Mutating a minibinder against a Psychrobacter head-tail connector protein

The target was a head-tail connector protein from Psychrobacter, possibly just one domain of it. The binding site lay across its helices and adjoining loops, and the binder was a helical protein of 74 residues.

Target sequence: MAWVTLEEVKHHLRYDDDANDATLTMFIAAADSAINRYIDKDTPATGHDDIKVAALMLVGYFDDNRNVDNTAPTNGNYLPQPVVALLYPYRTPVVT

Starting binder: SPEDVDVDEPDEVEAYIIELLDEGDPKEMARALKHLIERLKNSKNQSPEIKQALFVANVLLDIAEEELEEEQNN

Co-folded model of the target and the binder:
Amino acid sequence: MAWVTLEEVKHHLRYDDDANDATLTMFIAAADSAINRYIDKDTPATGHDDIKVAALMLVGYFDDNRNVDNTAPTNGNYLPQPVVALLYPYRTPVVT
Amino acid sequence: SPEDVDVDEPDEVEAYIIELLDEGDPKEMARALKHLIERLKNSKNQSPEIKQALFVANVLLDIAEEELEEEQNN
């Protein structure tokens, strides 16, 4: 499921040329995949402005983090807290 | 194949990550990401692009591993 476009990401991050398009495309694909795996699979494809904002934040998170191999998320904190807050309504809690 | 990816070339790494994201099975996703991460750590090219790809791969691995844990608990 694709939540954001390259043009939206470039506008959000204030890119005005094509030099970073390949890297941004990877960030978008990774953000979309991360979100789709985090939220319920039954989530409708449209009508979710908050999921779009979460995707933009996540792409920005990837774009801002260079040389950060020691800051990778661990122990269930894989996504920045603002992203989690936006996605929480779309996630069914695990019940045992 | 992860052996076919030139981990010294950022464009190839980025394209491989995009292709890898089509994998729906979190077990296979995690296996592929672990292999890619090990190769990226040993890349001769330690440019910002390679380091960002490594960061993204680690985030995706953590997500795939949590998905695996949830499947085992359901």

The binder's first helix lay against target Thr23, Met26 and Ala29, while its third ran past target Phe27, Phe62, Ala34 and Tyr78 toward Arg37. All structures and effects on binding here were estimates from a prediction model, not measurements. Each design was made from, and compared with, the best one so far, called the template.

1. E67D ranked worse than the starting template. Binder Glu67, in the third helix, had formed salt bridges with target Arg37 and Lys41, and the shorter aspartate reached only Arg37. Other contacts faded too, including the salt bridge from binder Glu70 to target Arg91. The charge was unchanged, so reach probably mattered.

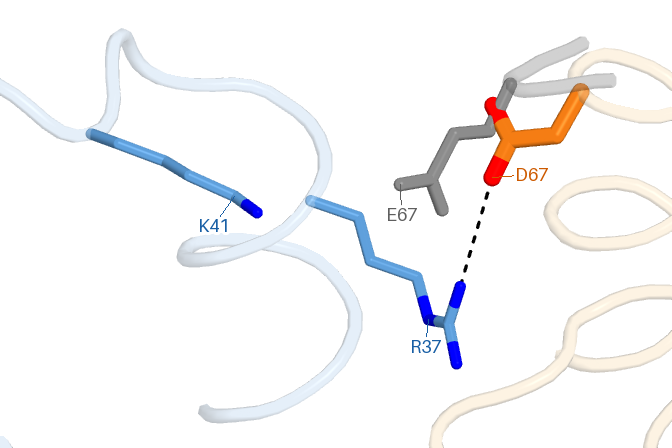
E67D beside target Arg37 and Lys41, with the old side chain gray, the new one orange and target residues blue. Dashes in these pictures mark polar contacts in a single prediction; only those that persist from model to model count as bonds in the text.

2. P26Q/V56M was expected to be a far weaker binder. Binder Pro26, in the second helix, had only grazed target Arg37, whereas Val56, in the third, had rested on target Phe27 and Phe62. The model could not place this design reliably. Methionine may have crowded the aromatic rings, or losing proline may have disturbed the binder itself.

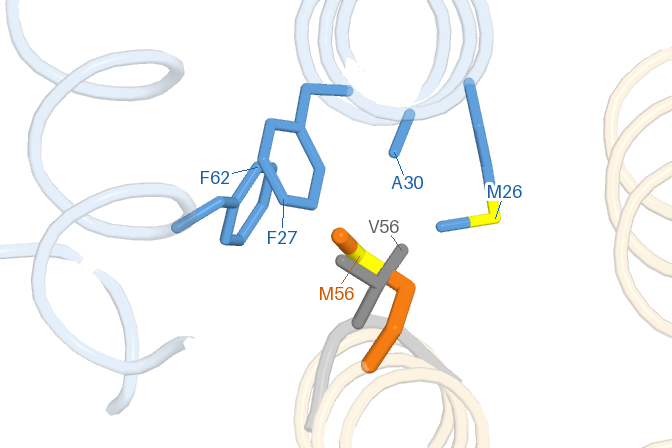
V56M with target Met26, Phe27, Ala30 and Phe62.

3. K34R left the ranking about unchanged. Neither side chain at this position in the binder's second helix made lasting contact with the target, and the positive charge was conserved.

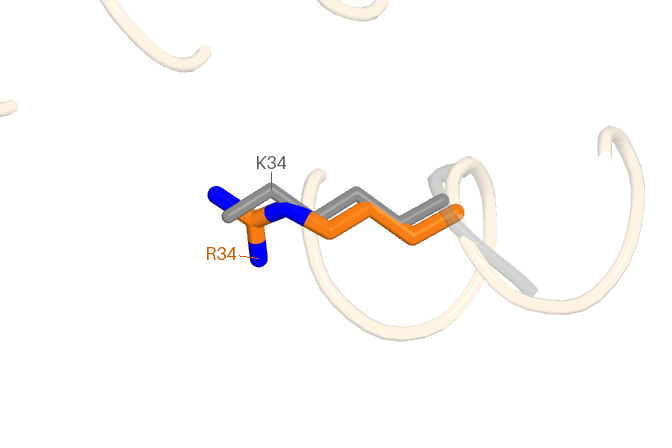
K34R, with no target residue near enough to draw.

4. I63A/E66Y was level with the template by the score. In the binder's third helix, Ala63 still touched target Ala34 and Tyr78 but no longer reached Arg37. Binder Tyr66 gave up glutamate's hydrogen bond to target Tyr78 and salt bridge with Arg91, instead lying against Tyr38, Tyr78 and Arg91 and hydrogen bonding to the last. Gains and losses may have cancelled.

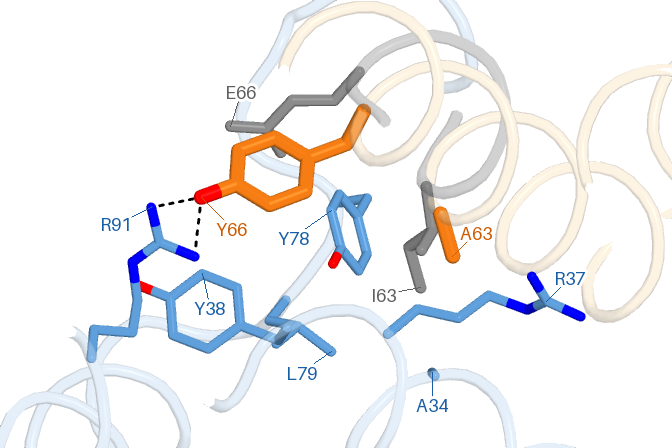
I63A/E66Y among target Ala34, Arg37, Tyr38, Tyr78 and Arg91.

5. With E14I/P48S, predicted affinity stayed about the same. In the binder's first helix, Ile14 lost glutamate's hydrogen bond to target Thr23, but kept the packing on Thr23 and Met26 and added Ala22. Binder position 48 only brushed target Arg66 either way. The hydrogen bond seemed replaceable by nonpolar contact.

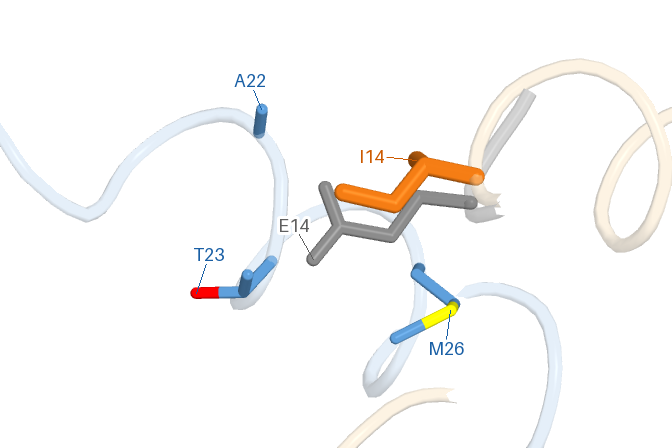
E14I next to target Ala22, Thr23 and Met26.

6. E14V/F55L was inferior by the score. Binder Val14 touched target Ala22 and Met26 but lost Thr23 entirely. In the third helix, binder Leu55 kept target Phe62 and Asn65 and picked up Val68, but lost the contact phenylalanine had made with Tyr61. Either smaller side chain could have been responsible.

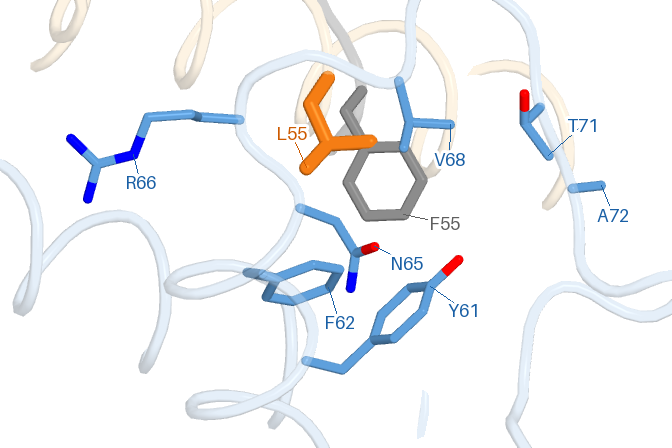
F55L with target Tyr61, Phe62, Asn65 and Val68.

7. D22E ranked about the same. This position in the binder's first helix had no consistent partner on the target, and lengthening the acid did not find one.

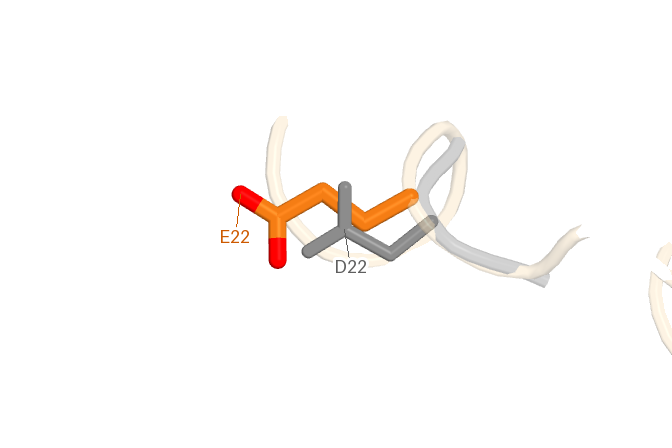
D22E, with no target residue in drawing range.

8. Predicted affinity was far lower for I18V/L21F/I63Q/E70S. Binder Ile18 and Leu21 had covered target Thr25, Met26, Ala29 and Ser33 between them. Binder Ile63 had lain on target Ala34, Arg37 and Tyr78, and Glu70 had paired with Arg91. No dependable binding arrangement emerged, so the contacts could not show which change did the harm.

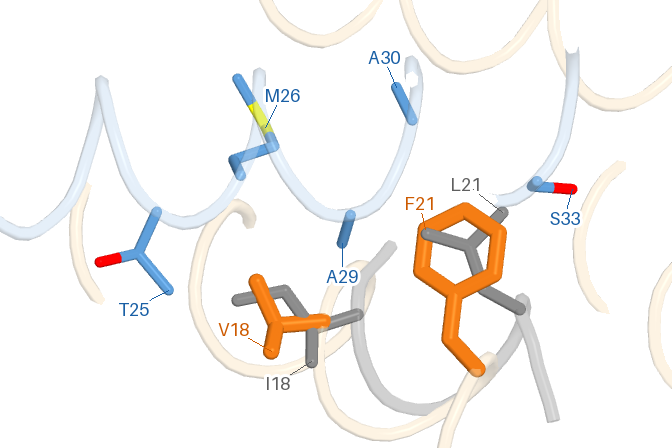
I18V and L21F facing target Thr25, Met26, Ala29 and Ser33.

9. G24D made no real difference to the score. Glycine, in the loop after the binder's first helix, had been at the fringe of target Arg37. Aspartate formed no stable contact despite the opposite charge nearby.

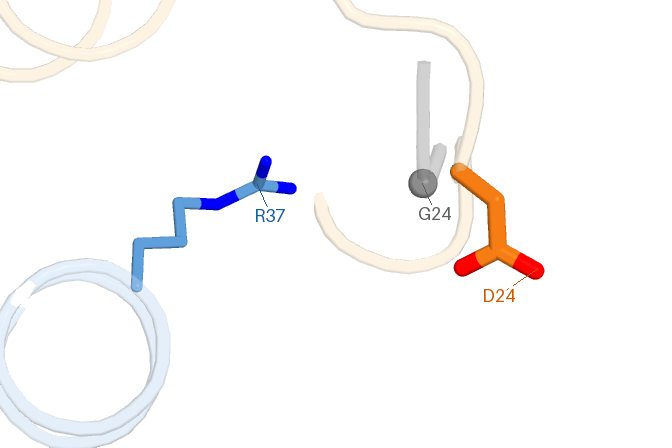
G24D near target Arg37.

10. D11M was expected to bind about as well as the template. Both side chains, early in the binder's first helix, only skimmed target Ala22, so the added hydrophobic surface apparently had little to cover.

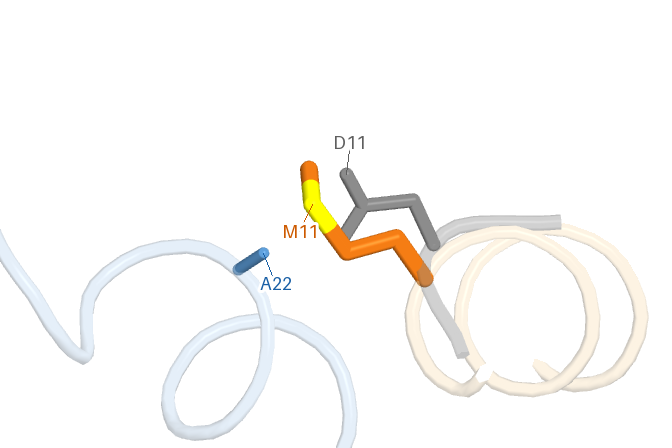
D11M near target Ala22.

11. E69A ranked alongside the template, which was still the starting binder. This position late in the binder's third helix did not engage the target before or after, and its charge appeared dispensable.

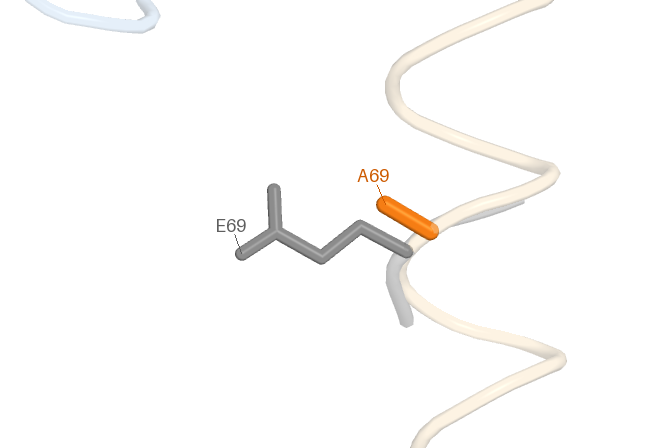
E69A, with no target residue close enough to show.

12. K51R/V59F was superior by the score and became the template. Binder Val59, in the third helix, had touched only target Phe62, while phenylalanine spread across Ala34, Leu58, Phe62 and Leu79. Binder position 51 had no persistent contact with either side chain in this comparison. Filling a hydrophobic pocket was the likely explanation, although the mutations were not tested separately.

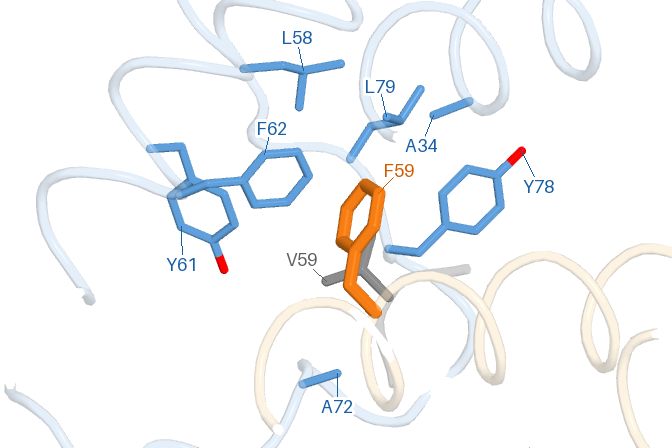
V59F among target Ala34, Leu58, Phe62 and Leu79.

13. Q52K ranked better and was carried forward. Binder Gln52, near the start of the third helix, had leaned on target Phe27 and Arg66. Lysine kept Phe27 and formed both a salt bridge with target Asp63 and a hydrogen bond to its backbone. It seemed to suit the spot by offering a carbon chain to the ring and a positive tip to the acid.

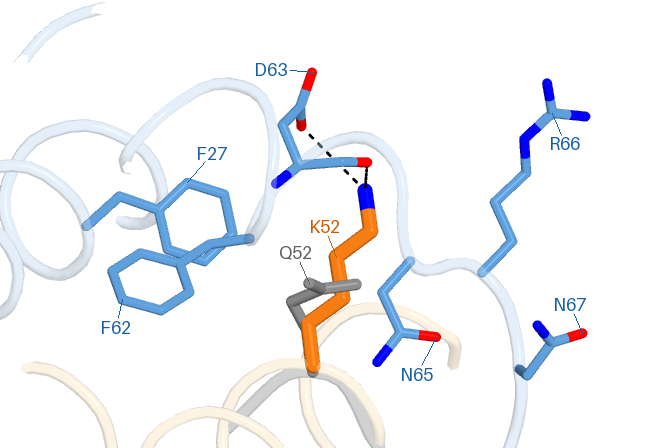
Q52K with target Phe27, Asp63 and Arg66.

14. L21S/E23W/A53E/F59Y was far inferior by the score. Binder Ser21 still touched target Ala29, Trp23 found no regular partner, and Glu53 put a charge against hydrophobic target Met26. Binder Tyr59 hydrogen bonded to the backbone of target Tyr78 but lost Leu58 and Leu79. Binder Val56 also left target Phe62, and Lys52 lost its backbone hydrogen bond. Polar groups on nonpolar surfaces plausibly hurt, but no single mutation could be blamed.

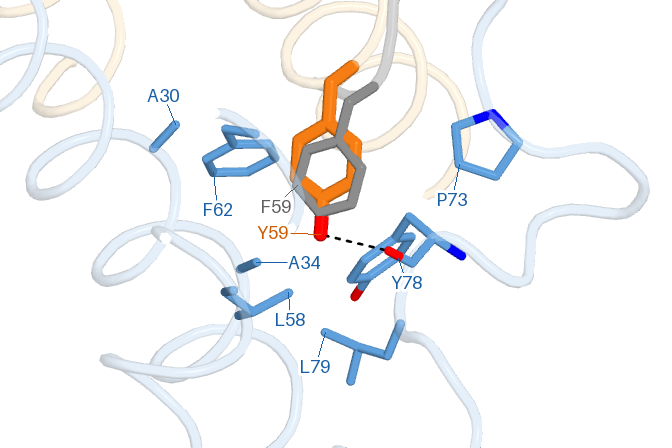
F59Y with target Ala34, Leu58, Phe62, Tyr78 and Leu79.

15. For E14Y/F55L, predicted affinity was lower. Binder Tyr14 preserved the hydrogen bond to target Thr23 and the packing on Met26. Binder Leu55 retained target Phe62 and added Asn67, but lost Tyr61 and Thr71, and binder Lys52 again lost its backbone hydrogen bond. This echoed design 6 and cast suspicion on leucine, though position 14 changed both times.

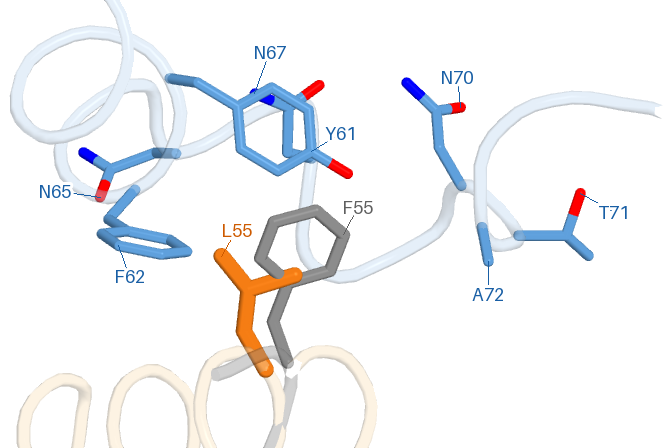
F55L beside target Tyr61, Phe62, Asn67 and Thr71.

16. D11V/E14I/I17L/F59Y ranked worse. In the binder's first helix, Val11 made no lasting contact, Ile14 lost target Thr23, and Leu17 hardly reached the Met26 that isoleucine had rested on. As in design 14, binder Tyr59 traded target Leu58 and Leu79 for a hydrogen bond to the Tyr78 backbone. The hydroxyl may have drawn the ring out of its pocket, though the looser first helix could also have contributed.

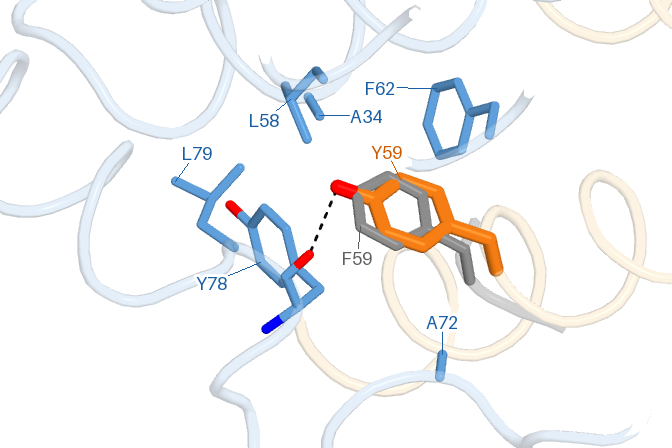
F59Y among target Leu58, Phe62, Ala72, Tyr78 and Leu79.

17. P10S/D62A/I63M/E66D was expected to be a stronger binder and became the template. Binder position 10 stayed clear of the target. Binder Ala62 settled on target Tyr78, which aspartate had only grazed, and Met63 added target Arg37 to isoleucine's contacts with Ala34 and Tyr78. Binder Asp66 stayed on Tyr78 and gained a hydrogen bond to the backbone of target Gly76. Together they probably fitted this target loop more closely, but their individual shares were unknown.

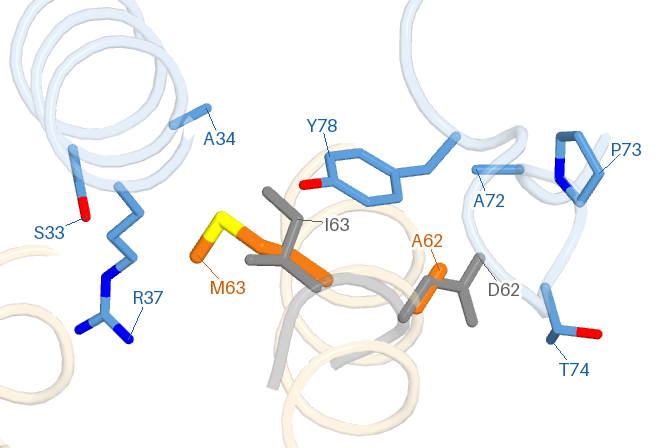
D62A and I63M with target Ala34, Arg37 and Tyr78.

18. Predicted affinity was far lower with V56D. Binder Val56 had nestled among target Met26, Phe27 and Phe62. The binder now adopted a different pose, with aspartate hydrogen bonding to target Thr23 and touching Met26, away from both rings. Burying a carboxylate in the original hydrophobic site was probably too costly.

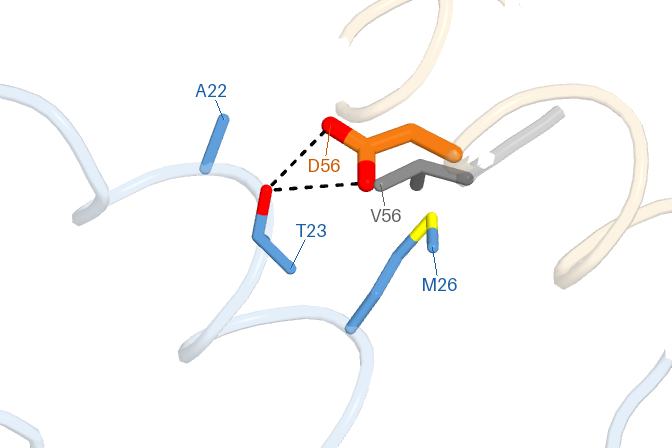
V56D with target Ala22, Thr23 and Met26, the old binder overlaid on the new pose.

19. M63Q tied approximately with the template and was not kept. Binder Gln63 still lay on target Arg37 and Tyr78, exchanging the Ala34 contact for a hydrogen bond to Ser33. This position seemed able to accept a polar side chain, which suggested that glutamine alone did not explain design 8.

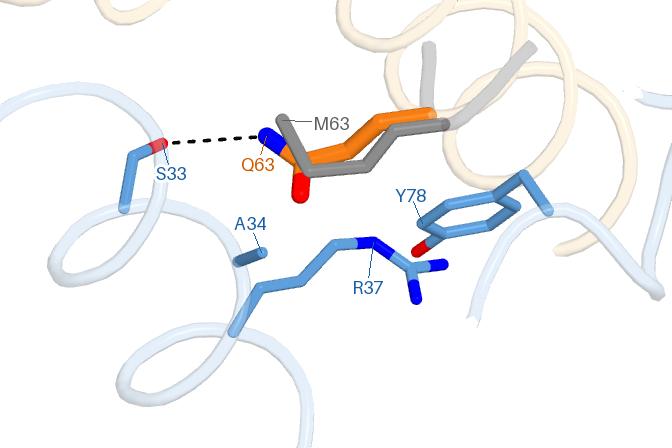
M63Q with target Ser33, Ala34, Arg37 and Tyr78.

Design 17 was the best overall, carrying P10S/K51R/Q52K/V59F/D62A/I63M/E66D. It ranked far better than the starting binder, and its interface was predicted with confidence.

Final binder: SPEDVDVDESDEVEAYIIELLDEGDPKEMARALKHLIERLKNSKNQSPEIRKALFVANFLLAMAEDELEEEQNN

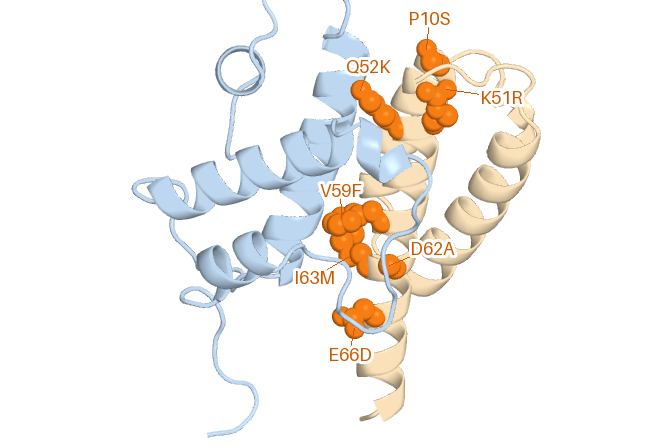
The final complex, with the target pale blue, the binder pale orange and side chains that differ from the start as orange spheres.

The predictions favored a hydrophobic center on the binder's third helix: Phe59 in the pocket formed by target Ala34, Leu58, Phe62 and Leu79, compact Val56 against target Phe27 and Phe62, and Phe55 reaching target Tyr61. On either side they favored charges long enough to meet their partners, namely binder Lys52 for target Asp63 and binder Glu67 for target Arg37. Binder Ala62, Met63 and Asp66 were favored as a group around target Tyr78, though position 63 was tolerant. The first helix added nonpolar cover for target Met26 and Ala29 through binder Ile17, Ile18 and Leu21.

The clearest things to avoid were aspartate at binder position 56 or 67. Met56, Leu55 and Tyr59 in the binder were also suspect, although each appeared only alongside other mutations. Changes at peripheral binder positions 11, 22, 24, 34 and 69 offered no predicted gain.